The surface at issue on the CdiI immunity protein domain-containing protein from Planctomycetia is strongly acidic. Its helices carry clusters of aspartate and glutamate, with a few aliphatic and aromatic side chains among them and glycine-rich loops alongside.

Target sequence: MGRIEDCDLWWFRELYSILAAFADAPENTIARIGGGVSVPDDQAEDLDHFRGCILAKYPDARDLAVMKVVEEVDAILERRSLGGEAFEEGFWTNQGFREHPDWKAIRGRARSFLLR

The binder was a nanobody (VHH), initially without a reliable predicted position on the target.

Starting sequence: EVQLVESGGGVVQPGGSLRLSCAASGFTFSRYSMYWYRQAAGIERELIASISKYGETDYVKSVKGRFTISRDNSENTMYLQMNSLRAEDTGLYYCAKLKKKTGYRRGLDPADMDYWGQGTLVTVSS

Predicted starting complex, target first:
């Protein structure tokens, strides 16, 4: 992995914050973001944005532990998105964020990574 | 309730400048990308500029280099600085917000915008 420039380190900080939002009790994350927003849509958009920024400039970042987790989560989100092979509108609601098995899996993976 | 209120339109000469504002309320402004559209008589609204919730901007070719979109999340306001105005810039200018996201990596379609302001008229004439 080559050197990451100081001006880009905040991209990784944002990814860690998103993983923490996925890992937290879903009611805590929903309360913090608020505003009638679909939390899964909002946080998935953030994940995709910072993942994209990092990989566009630092392709070898895929080898980093945090990026491996992000890629696993990205694969689930893409499959469930509009145009994905398993699109499900209910996945993209705050109730889905609380209860859907894939969100529970994402939560578990994020917790496992962050508690190391 | 979501409200978007545009202001700053007016009559200017070719080569002149205007600054448009979009005051937003009723939603968490900082969590949304925001968009400027314009509509000339007899044609569809066209996207002209966008600004992400992170401040990243994009422009259609016809305005790039002349228009600058910006936002102030503490004031819940988006702006469009329009310089070097031309007759073809005449029209109603609207700010817009996406209706609802239903997944990841969506395209931008005017039909996906649900909340529009009333529009502010820009007239570029001699």

All structures and binding effects described here were computed, and none was tested experimentally. Residues are numbered sequentially along each chain, without an antibody numbering scheme. Each variant was made by editing the parent sequence, meaning the best binder up to that point.

## Variant 1

Thr28→His + Tyr54→Leu was predicted to weaken binding. The edits put an imidazole in CDR1 and removed an aromatic ring and its hydroxyl from CDR2. Neither this variant nor the starting sequence could be placed reliably, so contacts could not explain the result.

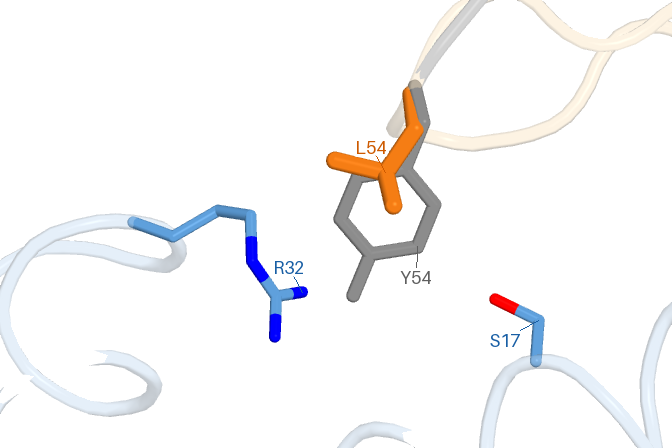
Tyr54→Leu with the old binder overlaid on the new pose, showing the old side chain in gray, the new one in orange, and target Ser17 and Arg32 in blue. These views use one predicted model apiece and draw its polar contacts as dashes; some don't hold up in repeat predictions, and the text doesn't count them.

## Variant 2

With Arg31→Ile + Tyr54→Glu, computed binding went down. Removing a positive charge from CDR1 and adding a negative one to CDR2 may have suited the acidic target poorly, though the placement remained too uncertain to tell.

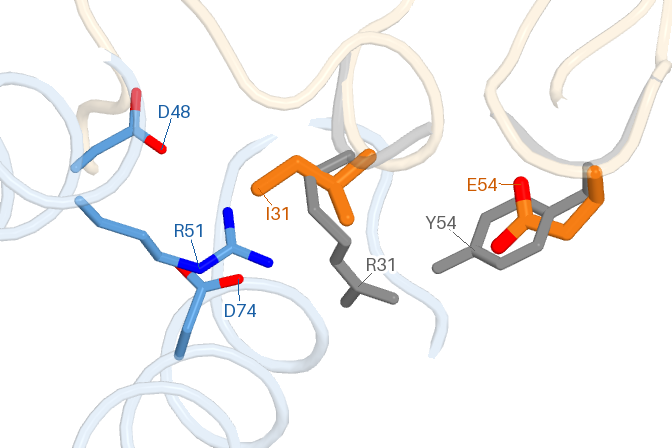
Arg31→Ile + Tyr54→Glu with target Asp48, Arg51 and Asp74, the old binder overlaid on the new pose.

## Variant 3

Lys53→Glu + Tyr104→Val was expected to hurt binding. It reversed a charge in CDR2 and shortened a side chain in CDR3. Repulsion from the target's carboxylates was a plausible cause, but there was no dependable complex to inspect, and the edits' effects could not be separated.

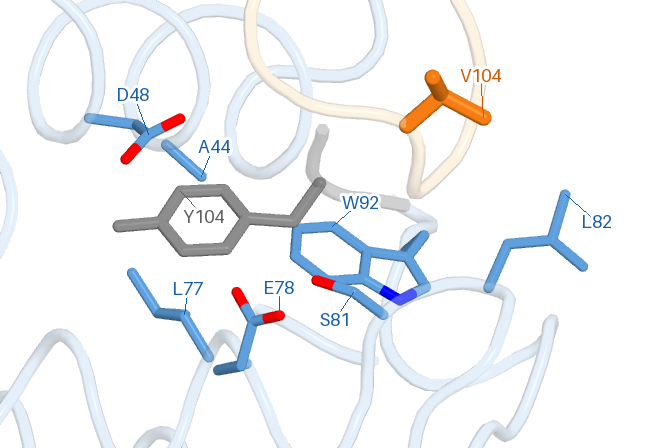
Tyr104→Val with target Ala44, Asp48, Leu77, Glu78 and Trp92.

## Variant 4

Arg31→Phe + Gly103→Glu + Tyr104→Thr lowered computed binding. Like the previous two variants, it made the binder more negative, here through CDR1 and CDR3. Its orientation on the target was also unresolved, leaving charge as only a tentative explanation.

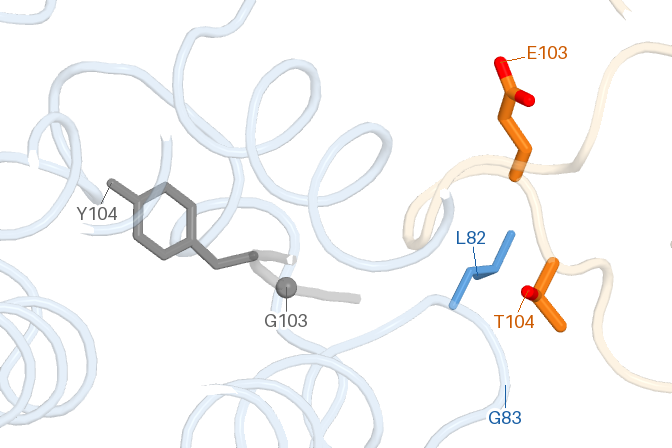
Gly103→Glu + Tyr104→Thr with target Leu82 and Gly83, the old binder overlaid on the new pose.

## Variant 5

Lys101→Tyr + Gly103→Ala, both in CDR3, was predicted to strengthen binding, and this variant became the parent sequence. The binder now took a well-defined position, with Tyr101 resting against target Trp92 and hydrogen bonding through its backbone to target Asp41. Ala103 made no consistent contact. The ring may have supplied a nonpolar anchor while alanine restricted the loop's flexibility, but neither edit was tried alone.

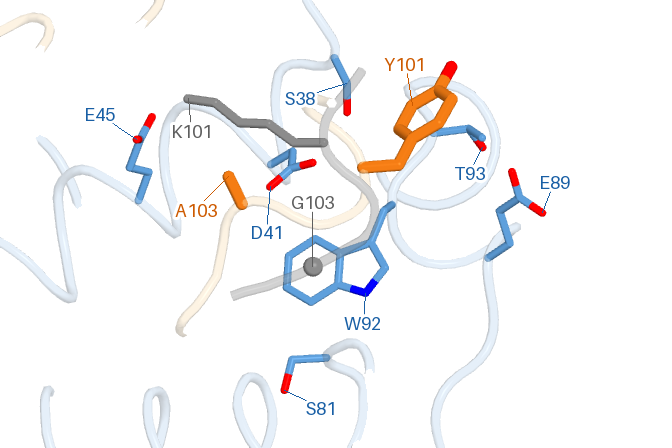
Lys101→Tyr + Gly103→Ala with target Asp41, Glu45, Glu89 and Trp92.

## Variant 6

Glu56→Leu + Tyr104→Trp sent computed binding down. In CDR2, position 56 only grazed target His49 with either side chain. Tyr104 had lain against target Ala44, Asp48, Leu77, Glu78 and Ser81 and hydrogen bonded to Asp74. Tryptophan instead met target Ala44, Glu45, Asp48 and Trp92, without that bond, suggesting that the larger ring could not sit in the same way. Binder Arg105 gained packing on target Glu78, while binder Tyr54 lost its bond to the target's Asp46 backbone.

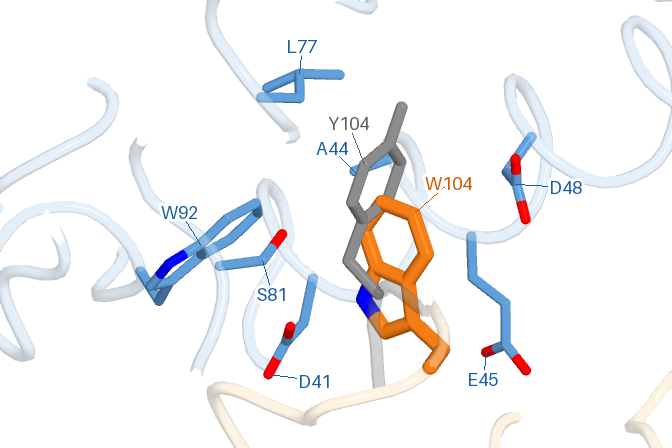
Tyr104→Trp with target Ala44, Glu45, Asp48, Leu77, Ser81 and Trp92.

## Variant 7

Glu56→Tyr + Leu98→Arg + Tyr101→Phe was predicted to weaken binding greatly, and the complex became uncertain. Glu56 had been peripheral, and Leu98 in CDR3 had made no lasting target contact. Phenylalanine could in principle have preserved Tyr101's packing on target Trp92 and its backbone bond, so the old contacts offered little explanation for so large a loss.

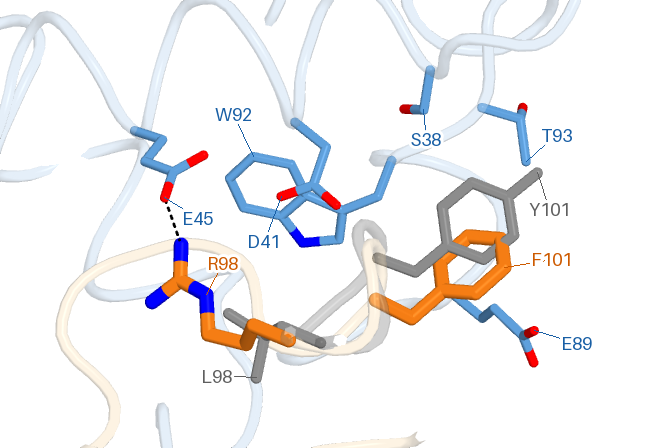
Leu98→Arg + Tyr101→Phe with target Asp41, Glu45, Glu89 and Trp92.

## Variant 8

After Arg31→Leu + Tyr54→Gln + Tyr101→Met, computed binding fell sharply and no reliable arrangement remained. Arg31 had formed salt bridges with target Asp42 and Asp46 and touched Val37. Tyr54 had hydrogen bonded to target Asp46 and leaned on His49 and Phe50. The edits removed a complementary charge and aromatic rings in both CDR2 and CDR3, probably loosening several anchors at once.

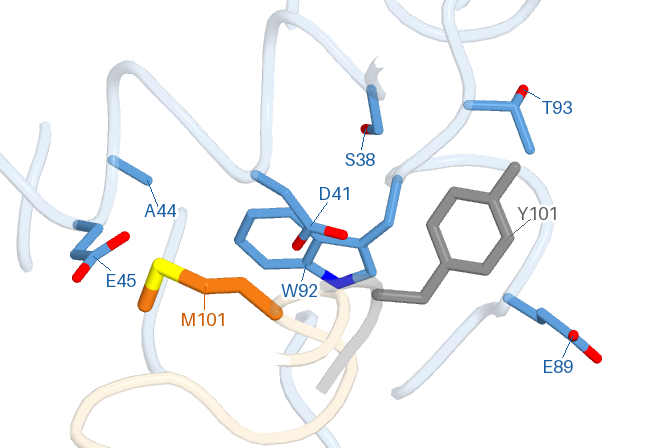
Tyr101→Met with target Asp41, Ala44, Glu45 and Trp92.

## Variant 9

Leu98→Arg + Tyr101→Leu was expected to hurt binding, and the binder's position became unclear. Leucine may have been a poor substitute for a flat ring against target Trp92. Alternatively, arginine at position 98, shared with variant 7, may have disturbed CDR3 even though the original leucine had no steady contact with the target.

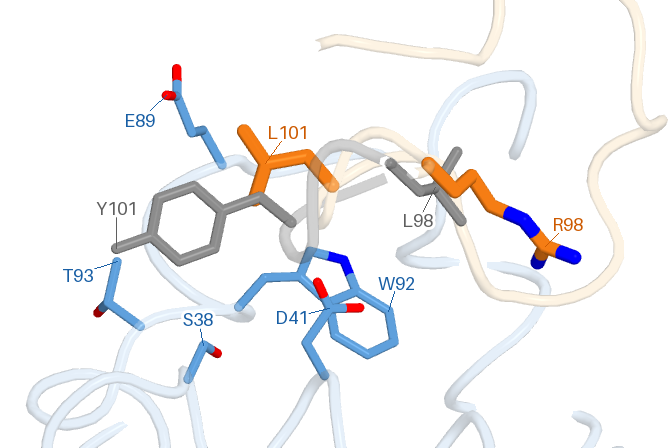
Leu98→Arg + Tyr101→Leu with target Asp41, Glu89 and Trp92.

## Variant 10

Arg31→Lys + Tyr101→Gly reduced predicted binding and left no trustworthy complex. Lysine kept the charge but lacked the broad guanidinium group that had engaged target Asp42 and Asp46. Glycine removed the ring beside target Trp92 and made the backbone more flexible. Either change could have contributed.

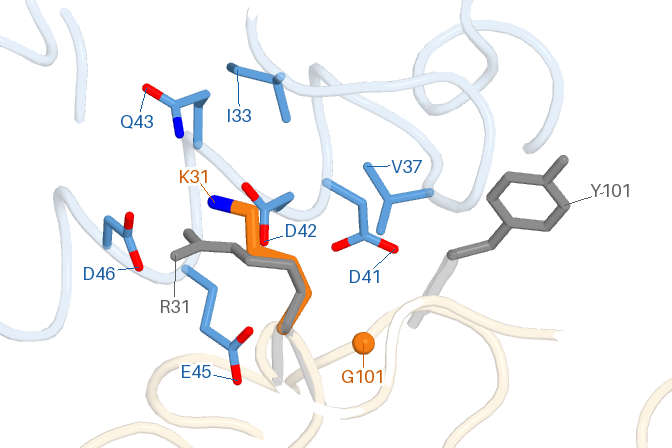
Arg31→Lys + Tyr101→Gly with target Val37, Asp41, Asp42 and Asp46, the variant overlaid on the parent's pose.

## Variant 11

For Arg31→His + Tyr32→Asp + Tyr54→Arg, computed binding went down. His31 still touched target Val37, but a hydrogen bond to Asp42 replaced the arginine's salt bridges. Asp32 lost the tyrosine's contact with target Val37, while Arg54 paired with target Asp46 and stayed against His49 and Phe50.

Elsewhere, binder Thr28 reached target Val37 and binder Glu56 bonded to target His49, but binder Lys53 lost its packing and salt bridge with target Glu45. The new interactions apparently did not repay those given up.

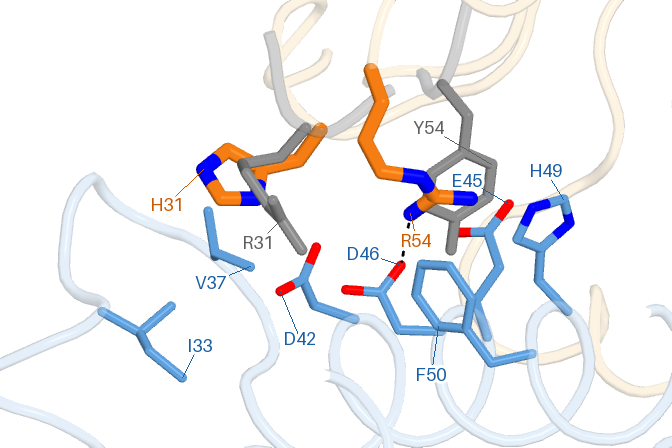
Arg31→His + Tyr54→Arg with target Val37, Asp42, Asp46, His49 and Phe50.

## Variant 12

Lys100→Gly alone was predicted to weaken binding severely. This CDR3 lysine had packed against target Asp41 and Asp42 and formed salt bridges with Asp42 and Glu45. Without it, the binder had no settled placement. In this parent sequence, the loop seemingly had nothing to offset the lost contacts and added flexibility.

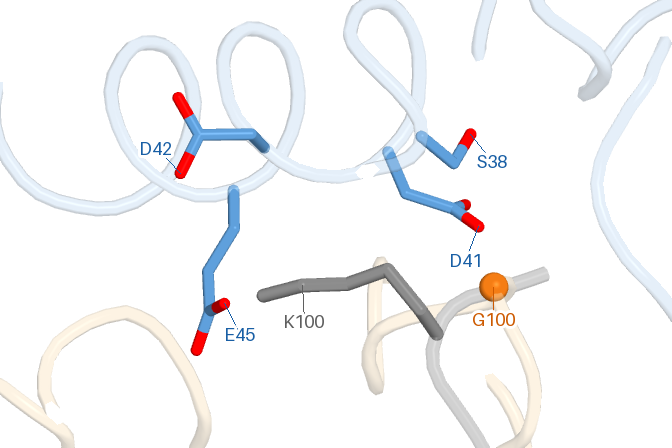
Lys100→Gly with target Ser38, Asp41, Asp42 and Glu45.

## Variant 13

Leu98→Ala + Lys100→Gly + Thr102→Tyr raised computed binding greatly, and all three edits were carried forward. Thr102 had simply touched target Leu82. Tyr102 packed against target Phe87, Glu89 and Trp92 and hydrogen bonded to Glu89, while its backbone bonded to target Asp41 and the backbone of Leu82. Ala98 made no regular contact, and Gly100 only brushed target Asp41.

Neighboring binder residues changed partners. Tyr101 left target Trp92 to pack and hydrogen bond with Asp48, and Tyr104 gave up target Asp48 and Asp74 for a bond to Glu45. The glycine that had been so costly alone may here have let the loop rearrange around a new aromatic anchor, although the gain could be credited only to the combination.

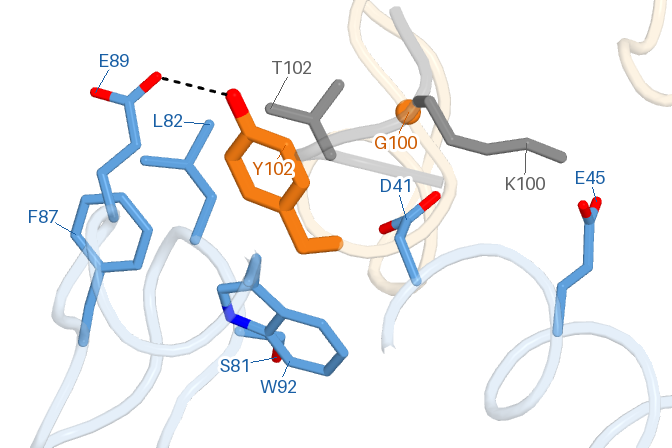
Lys100→Gly + Thr102→Tyr with target Asp41, Leu82, Phe87, Glu89 and Trp92.

## Variant 14

Arg31→His + Glu56→Gly + Arg105→Lys was expected to hurt binding considerably. His31 hydrogen bonded to target Asp42 but lost the arginine's salt bridges and Val37 contact, and Gly56 no longer reached target His49. In CDR3, Lys105 kept salt bridges to target Asp74 and Glu78 and added Asp48, while losing Ser81.

Binder Ser33 gained a hydrogen bond to target Glu45, but Lys53 lost its salt bridge there, and Tyr54 lost its bond to the target's Asp46 backbone. Since position 105 remained well paired, disruption around CDR1 and CDR2 seemed the likelier cause.

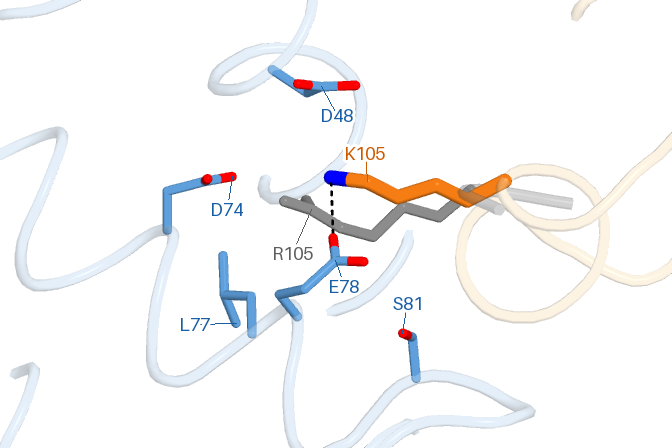
Arg105→Lys with target Asp48, Asp74, Glu78 and Ser81.

## Variant 15

With Tyr101→Ser + Tyr104→Arg, computed binding dropped steeply. Ser101 bonded to target Asp41 through both backbone and side chain, but lost the tyrosine's packing on Ala44, Glu45 and Asp48 and its bond to Asp48. Arg104 lost the bond to target Glu45 and found no stable partner despite its charge.

Binder Glu56 gained a bond to target His49. However, Tyr102 lost its backbone bond to target Leu82, and Arg105 lost its salt bridge to target Asp74 and packing on Glu78, suggesting a wider loosening of CDR3.

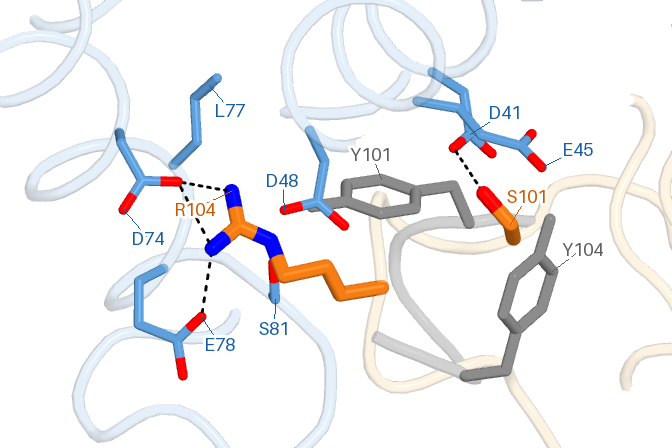
Tyr101→Ser + Tyr104→Arg with target Asp41, Glu45, Asp48, Asp74 and Glu78.

## Variant 16

Tyr104→Val was predicted to strengthen binding and entered the parent sequence. Valine gave up the hydrogen bond to target Glu45 and made no persistent contact of its own. Binder Tyr102 gained packing on target Asp41, while binder Tyr54, Tyr101 and Arg105 lost packing on target Phe50, Ala44 and Ser81, respectively.

These contacts did not readily explain the gain, though a compact, branched residue may have suited the rearranged loop. The same edit had appeared in variant 3, but alongside Lys53→Glu and in the original CDR3.

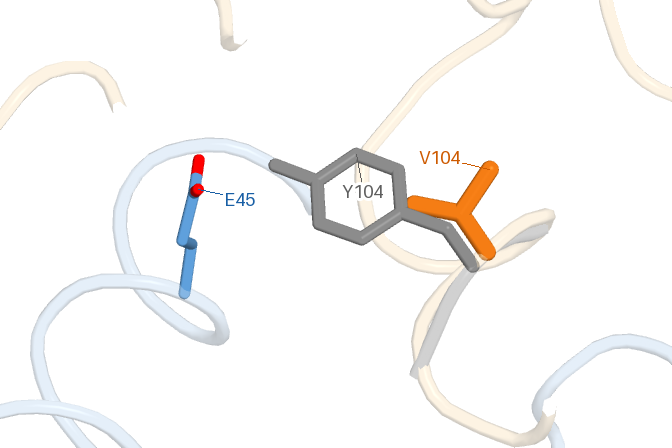
Tyr104→Val with target Glu45.

## Variant 17

Arg31→Phe + Ser33→Lys + Asp112→Glu brought a large fall in computed binding, and the complex was no longer well defined. Phenylalanine could not reproduce Arg31's salt bridges to target Asp42 and Asp46. Ser33 in CDR1 and Asp112 in CDR3 had only skimmed target Glu45 and Leu82, respectively, but longer side chains there may have crowded the interface.

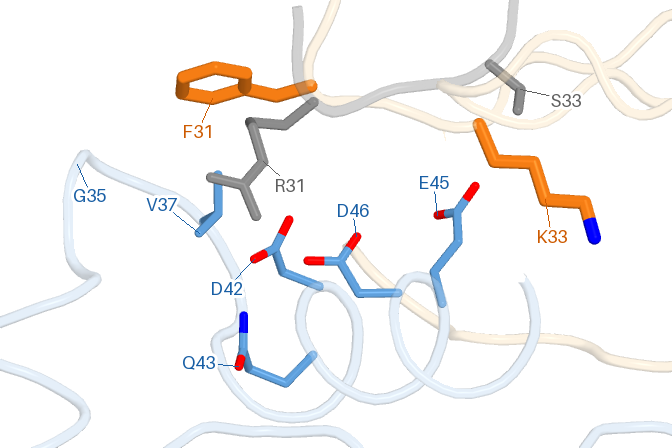
Arg31→Phe + Ser33→Lys with target Val37, Asp42, Glu45 and Asp46.

## Variant 18

Ser33→Asn + Glu56→Asn + Arg105→Tyr was predicted to weaken binding markedly, leaving the binder's placement in doubt. Ser33 and Glu56 had made only marginal contacts, whereas Arg105 had formed a salt bridge with target Asp74 and lain against Glu78. Losing that charge was a reasonable explanation, though the asparagines could also have contributed.

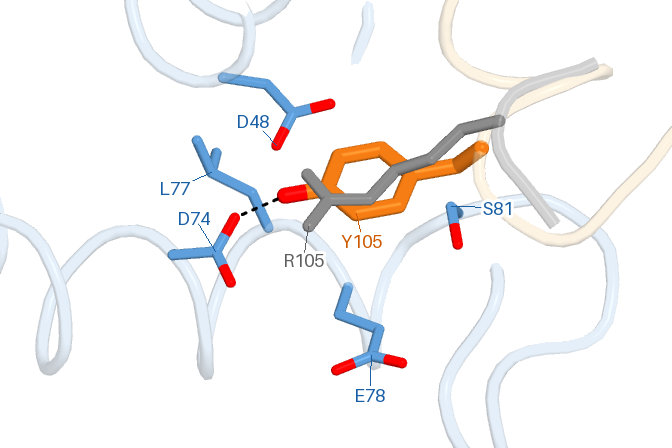
Arg105→Tyr with target Asp48, Asp74, Leu77, Glu78 and Ser81.

## The final design and what the target favors

Variant 16 was the best overall, with far stronger predicted binding than the starting sequence. It carried Leu98→Ala + Lys100→Gly + Lys101→Tyr + Thr102→Tyr + Gly103→Ala + Tyr104→Val, all in CDR3.

Final sequence: EVQLVESGGGVVQPGGSLRLSCAASGFTFSRYSMYWYRQAAGIERELIASISKYGETDYVKSVKGRFTISRDNSENTMYLQMNSLRAEDTGLYYCAKAKGYYAVRRGLDPADMDYWGQGTLVTVSS

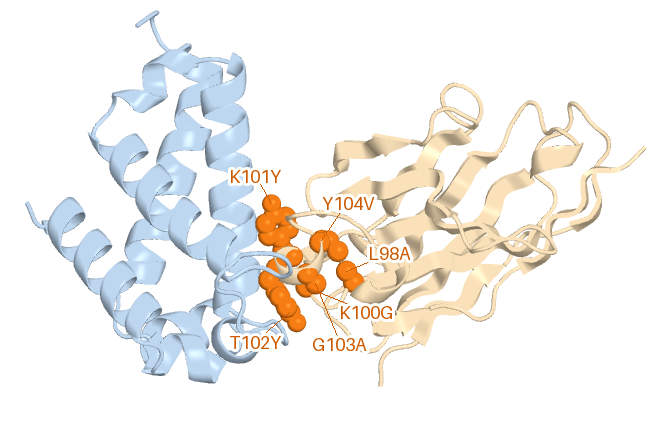
The final complex, with the target in pale blue, the binder in pale orange and side chains that differ from the start as orange spheres.

The predictions favored positive side chains placed directly against the target's acidic clusters. Binder Arg31 paired with target Asp42 and Asp46, and binder Lys53 with both of these and Glu45. Beside them, Tyr54 hydrogen bonded to target Asp46 and rested on His49. In CDR3, Arg105 paired with target Asp74, while Arg106 paired with target Glu78 and lay along Ser81, Gly83 and Gly84. These roles were inferred from contacts and combined edits, since none of these positions was edited alone and Arg106 was never changed.

The models also favored tyrosines at binder positions 101 and 102, where a ring could pack while its hydroxyl met a carboxylate. Tyr101 covered target Glu45 and Asp48, Tyr102 covered target Phe87, Glu89 and Trp92, and both backbones held target Asp41. Around them, the preferred loop had small residues at 98, 100, 103 and 104.

The predictions argued against combinations that replaced Arg31 or Tyr54, removed the ring at 101 or the charge at 105, or introduced arginine at 98 or 104. They also argued against removing an anchor without compensation: glycine at 100 was favored only in a loop that also carried Ala98 and Tyr102.